# Mutating a minibinder against an HK97 gp10 family phage protein

The target was an HK97 gp10 family phage protein from Bacillales, or possibly one domain of it.

Target sequence: MKNVMTIAWEIAKEGAVKFGGKVKEYFAEALKMAWSIVKLTASTTTIQLAEGSRKHKTWVAEIVGLDAKYGFNRQFINGQEDENIRGLFFTLEEGKVYDVNCAQRGREYATIRKGKVVELSQNEVKALFA

Starting binder sequence: SKKELKMKLKNLLPRIFDVVKKEYKNFKKEGASKITIRVAVVIAEMLTRLSKANGFKRLEKNFSDIASKFEELLAKA

A model of the two together, with the target as the first chain:
């Protein structure tokens, strides 16, 4: 995989060819955007879950803290569908903790470590936010 | 994998669009830079070519449409 500096120079060169000016005029902005792209793609992992129904919904929520009365403070995230690939897709961030309800698999807690899904118990999640 | 690449490209689509919308809103002010929009056009075109090479026809169209839209914005400036 090309590093971010190489990607930035390629973008800057194409910018100068297409729009004129010197390559170095584009480099700072090209590098800023290249870093944003690399960070987004490197810090996320996409999981595929079974599509739900009205009675057996599939959803994912990020756990952002503890709730004194109800256990966890959660923020639901949007799933994505694909025109050719069956399922409901969720983009998860490295190191964040998720409450996952899959229509066919049931409920679990998970985190992303080194780009892989790691299942957690409820007590493990509580310990992480204690 | 090819499935992971497709999903990552889908996630990039709105990010690039948002960057250009922000810069276009600031364009009338002194200091707003056409460089940001020009870089975004180049990135959209590179992602169009990447999508084409992988057979992602809808993504190819979507990135191409975004690049064309950004070029229209530059021409109006």
């Amino acid at each position: 995989m090309k590093n971010v500096m190489t990607i930035a120079w390629e973008i800057a060169k194409e910018g100068a060819v297409k729009f004129g000016g010197k390559v170095k005029e584009y480099f700072a902005e090209a590098l800023k955007m290249a870093w944003s792209i690399v960070k987004l793609t490197a810090s996320t992992t996409t999981i595929q879950l079974a599509e739900g129904s009205r009675k057996h919904k599939t959803w994912v929520a990020e756990i952002v803290g503890l709730d004194a009365k109800y256990g966890f403070n959660r923020q639901f995230i949007n799933g994505q569908e694909d025109e050719n690939i069956r399922g409901l897709f969720f983009t998860l961030e490295e190191g964040k903790v998720y409450d996952v309800n899959c229509a066919q698999r049931g409920r679990e807690y998970a985190t992303i470590r080194k780009g892989k899904v790691v299942e957690l118990s409820q007590n493990e999640v509580k310990a992480l936010f204690a | 994998s090819k499935k992971e690449l497709k999903m990552k490209l889908k996630n990039l689509l709105p990010r690039i669009f948002d960057v250009v919308k922000k810069e276009y809103k600031n364009f009338k002010k002194e200091g707003a830079s056409k460089i940001t929009i020009r870089v975004a056009v180049v990135i959209a075109e590179m992602l169009t070519r990447l999508s084409k090479a992988n057979g992602f026809k809808r993504l190819e169209k979507n990135f191409s449409d975004i690049a064309s839209k950004f070029e229209e914005l530059l021409a109006k400036a």

All structures and binding outcomes described here were predicted by computer, not measured.

1. R49N left predicted binding essentially unchanged from the starting design, which served as the reference until a variant ranked better. In binder helix 2, R49 had formed a salt bridge with target E14. The shorter, neutral asparagine made no lasting contact, and the hydrogen bond from binder T36 to target E29 also disappeared. Neither interaction appeared essential, and the mutation was not kept.

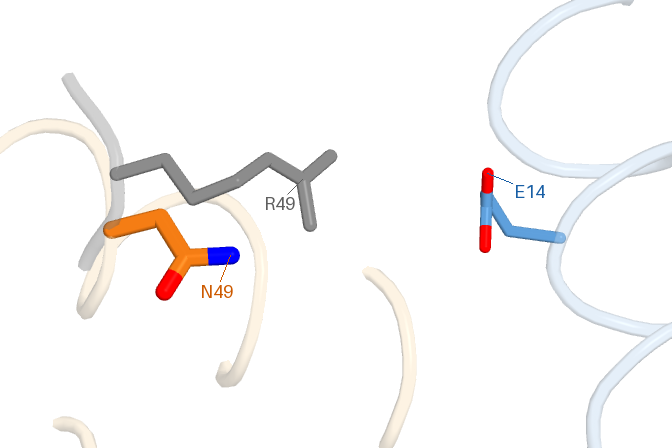
R49N beside target E14, with the old side chain in gray, the new one in orange and the target in blue. Each close-up shows one of several predicted models, with close polar atoms joined by dashes; the discussion ignores those that don't recur across predictions.

2. R58I, in binder helix 3, ranked about level with the reference. The arginine had rested against E83 in a target loop, whereas isoleucine found no consistent partner. That contact seemed to contribute little in this pose, and the reference stood.

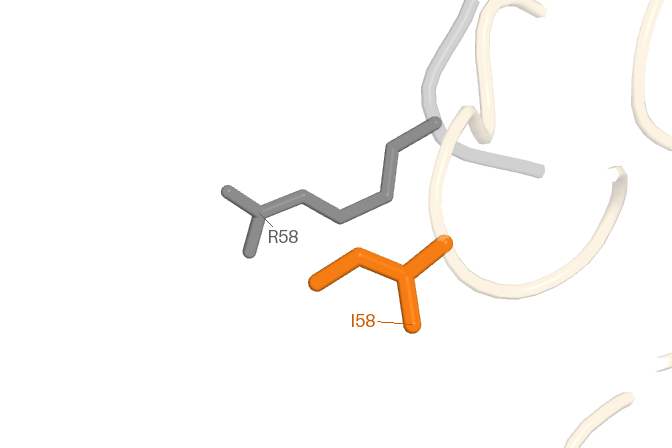
R58I, with the old binder superimposed on the new pose and no target residue near enough to draw.

3. K6L brought neither a predicted gain nor a loss. From binder helix 1, the lysine had formed salt bridges with target D82 and E83, while leucine only grazed target I85. Binder M7 moved from target T46 toward Q80, E81 and I85, and binder K3 and L12 lost their respective contacts with target Q48 and I37. The new packing may have offset the losses, but the mutation was not retained.

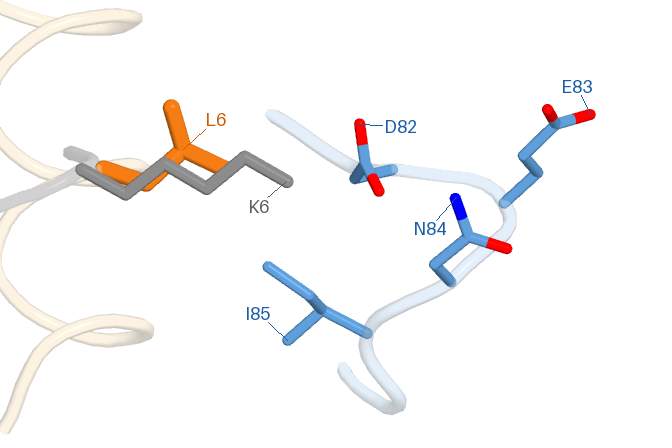
K6L with target D82, E83, N84 and I85.

4. With E71D, predicted binding stayed much the same. Aspartate preserved the negative charge in binder helix 3 but was one methylene shorter, and the salt bridge to target K18 gave way to marginal contact with K18 and F19. The bridge apparently needed glutamate's reach yet added little, as is common for ion pairs near solvent. The reference kept E71.

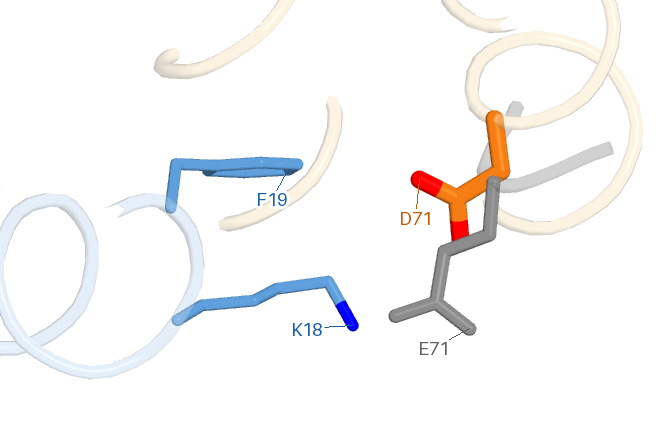
E71D near target K18 and F19.

5. V42I made no appreciable difference to the ranking. In binder helix 2, valine had lain against target I11 and E14, and the larger isoleucine also reached G15, K18 and F19. There was evidently room for another methyl group, but touching more of the target did not by itself make a better design. The valine stayed.

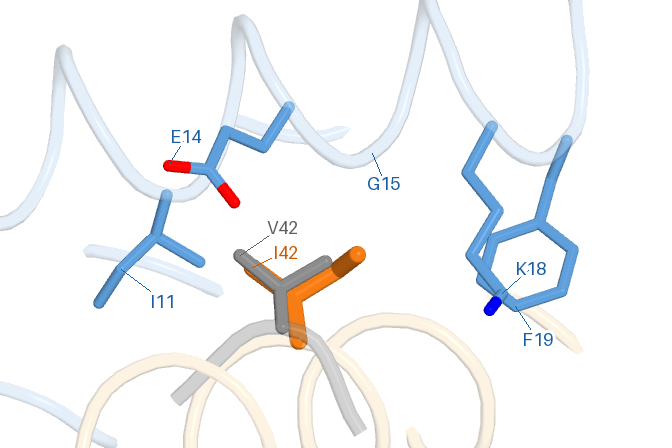
V42I among target I11, E14, G15, K18 and F19.

6. E23L improved predicted binding. The glutamate in binder helix 1 had made no stable contact, whereas leucine settled against I37 on a target helix. The pose shifted: the backbone of binder P14 gained a hydrogen bond to target Q80, and binder R15 lay against target T41 and hydrogen-bonded to its backbone. Near the start of the helix, binder K3 let go of target Q48 and I85, and binder K6 stopped packing against target D82. A nonpolar side chain probably suited the hydrophobic surface around I37 better than a carboxylate did, although that effect could not be separated from the change of pose. This variant became the reference.

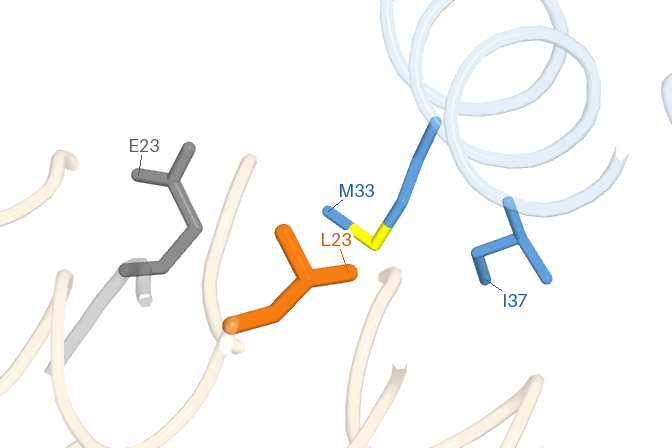
E23L with target M33 and I37, the old binder superimposed on the new pose.

7. Adding K57N to the new reference left predicted binding about where it was. The backbone of binder K57, in helix 3, already hydrogen-bonded to target E83. Asparagine preserved that bond and added packing and a side-chain hydrogen bond to the same residue. The new bond may only have repaid the cost of displacing water from the polar groups, and the mutation was set aside.

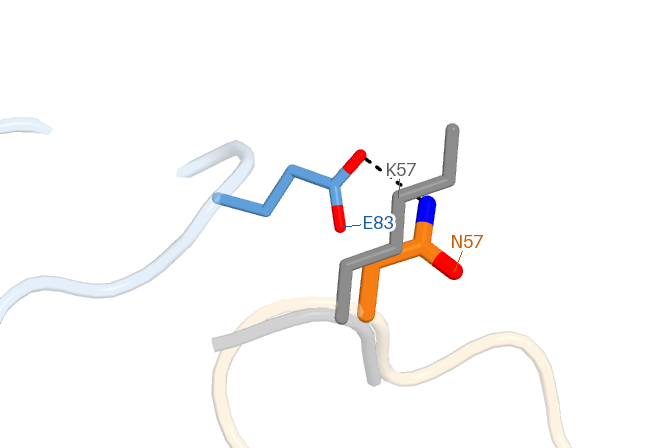
K57N next to target E83.

8. V41Y ranked neither better nor worse. Like valine, tyrosine at this helix 2 position lay against target K18 and F19. However, binder E45 lost its packing and salt bridge with K18, and the backbone of binder P14 lost its bond to target Q80. Any benefit from the ring may have been cancelled by these losses, and V41 remained.

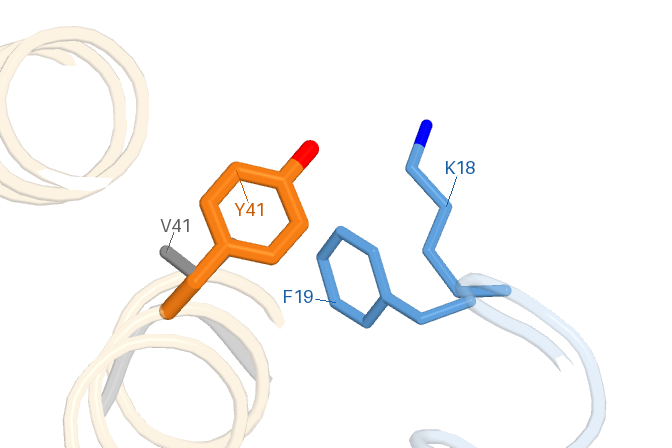
V41Y alongside target K18 and F19.

9. I43N reduced predicted binding. From binder helix 2, isoleucine had contacted a hydrophobic cluster of target I11, M33 and I37, and asparagine no longer reached I37. The pose shifted, undoing the contacts of binder P14 with target Q80 and binder R15 with target T41 that had arrived with E23L. Binder M7 regained target D82 and F89, and binder K10 regained the backbone of target E81, without making up the difference. The likely cause was a polar amide placed against nonpolar side chains, where it would shed water without finding good hydrogen-bond partners. The mutation was discarded.

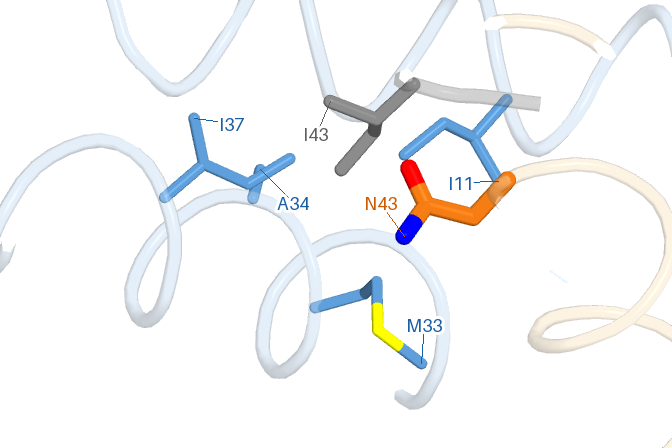
I43N with target I11, M33, A34 and I37.

10. For R38W, the prediction was effectively unchanged. Arginine in binder helix 2 had rested against the aromatic target residues F19 and Y26, and tryptophan did the same. The positive charge therefore seemed unnecessary, while a large ring offered no advantage. R38 was retained.

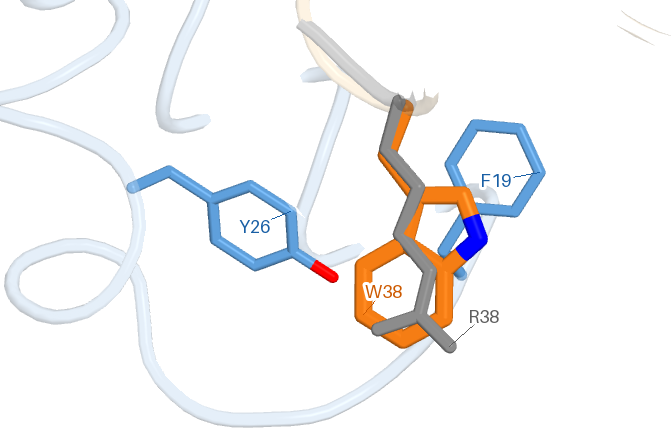
R38W beside target F19 and Y26.

11. L5Y, early in binder helix 1, ranked alongside the reference. Neither leucine nor tyrosine made persistent contact with the target, which was consistent with a position outside the working interface. The mutation was not carried forward.

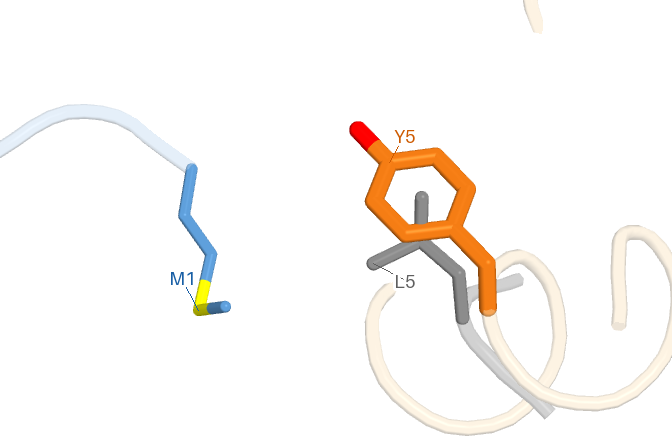
L5Y shown with target M1.

12. P14Y produced a predicted gain. Proline, in binder helix 1, had engaged target Q80 only through a backbone hydrogen bond. In place of that bond, tyrosine packed against target Q80 and D82 and hydrogen-bonded to D82 and the backbone of E81. Binder M7 also picked up target I85, and binder K10 packed against D82. A longer side chain with a hydrogen-bond donor plausibly suited this acidic loop, and removing a proline may also have helped the helix. The reference now carried E23L+P14Y.

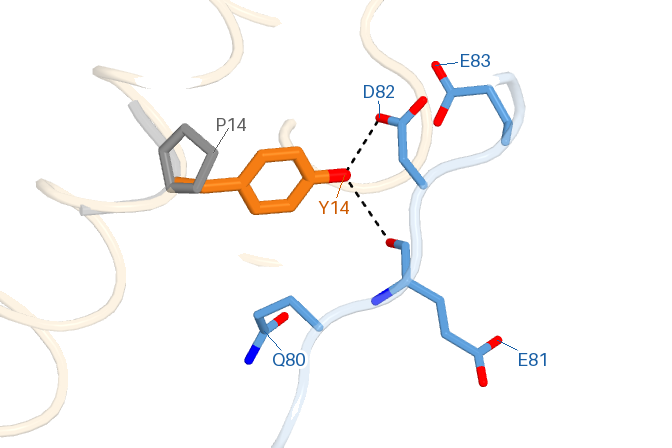
P14Y with target Q80, E81, D82 and E83.

13. L74M had no clear effect on predicted binding. In binder helix 3, methionine took over leucine's contact with target F19, and binder R38 gained a hydrogen bond to target Y26. Either nonpolar side chain appeared adequate against the phenyl ring, and the reference kept its leucine.

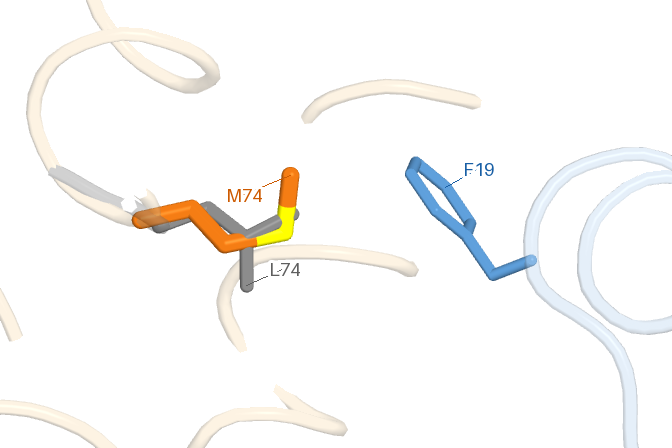
L74M next to target F19.

14. The E71A variant ranked about the same as the reference. Alanine removed the salt bridge from binder helix 3 to target K18, and binder V41 also lost touch with that lysine. Together with E71D, this suggested that the bridge was dispensable, perhaps because binder E45 also paired with K18. The mutation was not adopted.

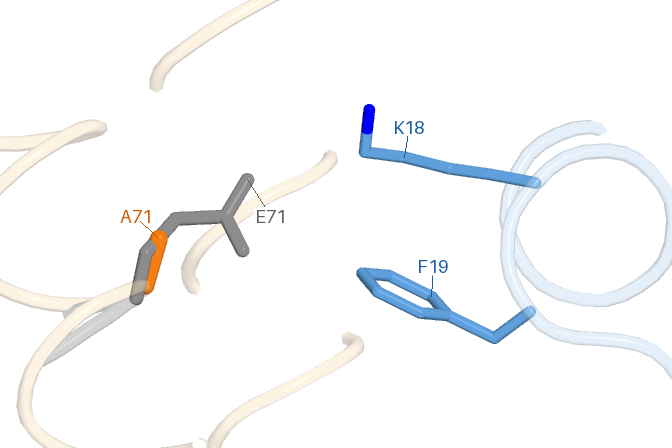
E71A near target K18 and F19.

15. With Y14R, the modelled interface improved. Arginine at this helix 1 position exchanged tyrosine's contacts with target E81 and D82 for a salt bridge to D82. It still lay against target Q80, restored the binder's backbone hydrogen bond to it, and reached F89 on a target strand. Elsewhere, binder R58 came to rest against target D82 and E83, while binder K10 stopped packing against D82 and binder K57 and N62 lost their respective hydrogen bonds to E83 and Q80. The progression from proline to tyrosine to arginine suggested that reach helped here, and that a charge complementary to the loop helped further. E23L+P14R, counted from the starting sequence, became the reference.

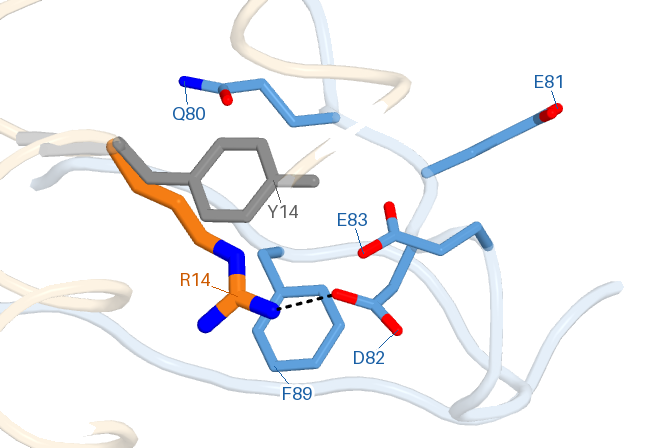
Y14R among target Q80, E81, D82, E83 and F89.

16. L12K left the ranking essentially unaltered. Binder L12, in helix 1, had contacted target I37 in the starting design but by now only brushed target T41, as did the lysine. Binder R15 gained a contact with target T45. Position 12 seemed peripheral enough in this pose to accept a charge, and the reference was unchanged.

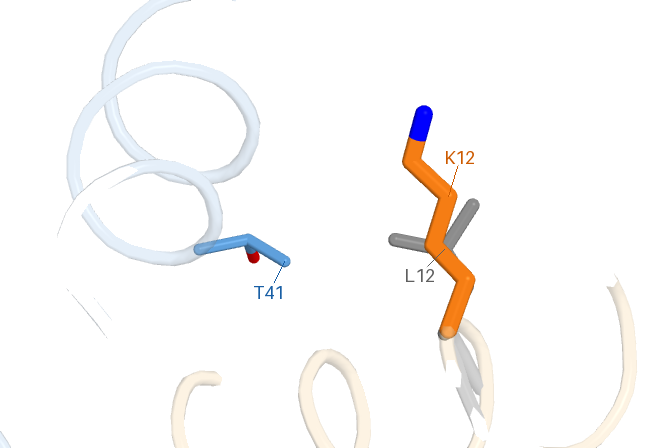
L12K beside target T41.

17. No predicted gain or loss followed from D18T. Aspartate in binder helix 1 had hydrogen-bonded to target Q80 and T91 and sat against T91, and threonine reproduced these interactions. A small hydrogen-bonding side chain seemed sufficient, with or without a charge. D18 stayed in place.

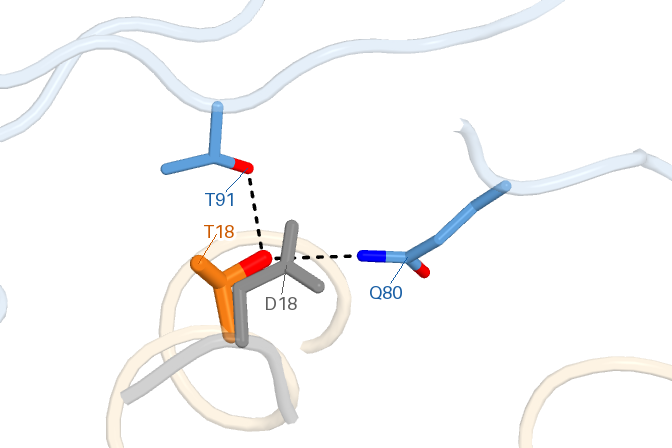
D18T with target Q80 and T91.

18. R38I ranked on a par with the reference. Isoleucine maintained the packing of binder helix 2 against target F19 and Y26, although binder V41 lost contact with target K18. As with R38W, the aromatic pair appeared to accept quite different sources of hydrocarbon surface. The mutation was not kept.

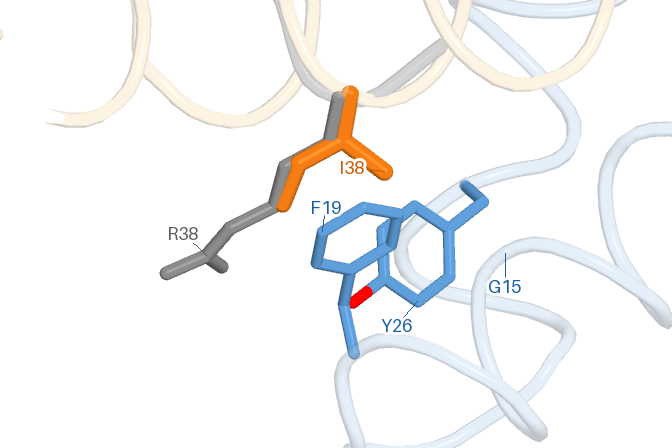
R38I with target G15, F19 and Y26.

19. Predicted binding was about the same after V19I. Valine in binder helix 1 had contacted target I37, L40 and T41. Isoleucine held on to I37 and L40 but not T41, and binder R15 lost its hydrogen bond to the backbone of target T44. The extra bulk seemed to be accommodated without improving the fit, and V19 remained.

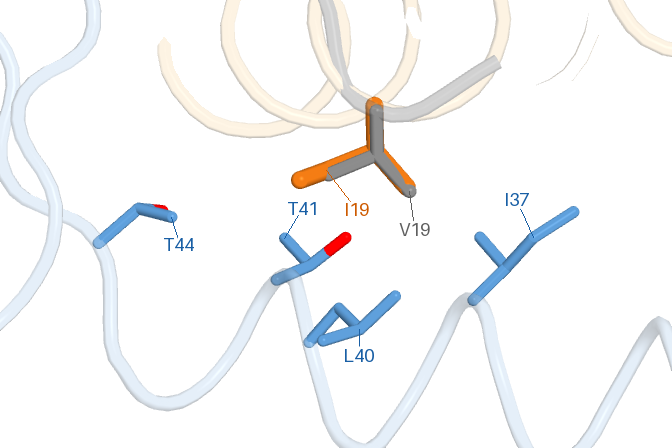
V19I among target I37, L40, T41 and T44.

The best design overall was variant 15, E23L+P14R. It ranked far better than the starting design, and its interface was predicted with confidence.

Final binder sequence: SKKELKMKLKNLLRRIFDVVKKLYKNFKKEGASKITIRVAVVIAEMLTRLSKANGFKRLEKNFSDIASKFEELLAKA

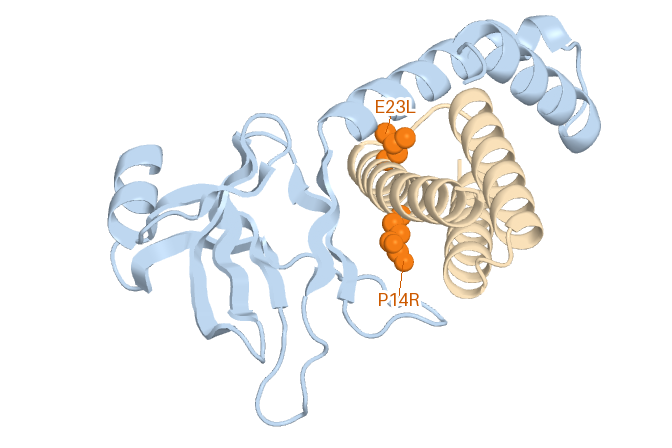
The final complex, with the target in pale blue, the binder in pale orange and the side chains that differ from the start, R14 and L23, as orange spheres.

The predictions favored nonpolar side chains over the target's helical patch of I11, M33 and I37. Binder I43 and L23 gave the clearest evidence: asparagine at 43 brought a predicted loss, and leucine in place of glutamate at 23 brought a predicted gain. Binder V19, F27, V39, A40, V42 and M46 also lined this surface, though only V19 and V42 were varied, and neither benefited from enlargement to isoleucine.

At the target's acidic loop, Q80 to E83, the predictions favored a long, hydrogen-bond-donating side chain at binder position 14, with positively charged arginine the best of those tried. Binder K10 and R58 supplied further salt bridges to the loop in the final model. Nearby, binder R15 hydrogen-bonded to target T41 and T44, and either aspartate or threonine at binder position 18 linked target Q80 and T91.

Around target K18, F19 and Y26, the predictions were permissive: binder positions 38, 41 and 74 accepted other side chains that preserved packing, and the salt bridges from binder R49 and E71 could each be removed with little effect. Added bulk offered no predicted advantage there. The choices to avoid were polar or charged side chains facing the hydrophobic patch at binder positions 23 and 43, and proline at position 14, where a longer side chain could reach the acidic loop.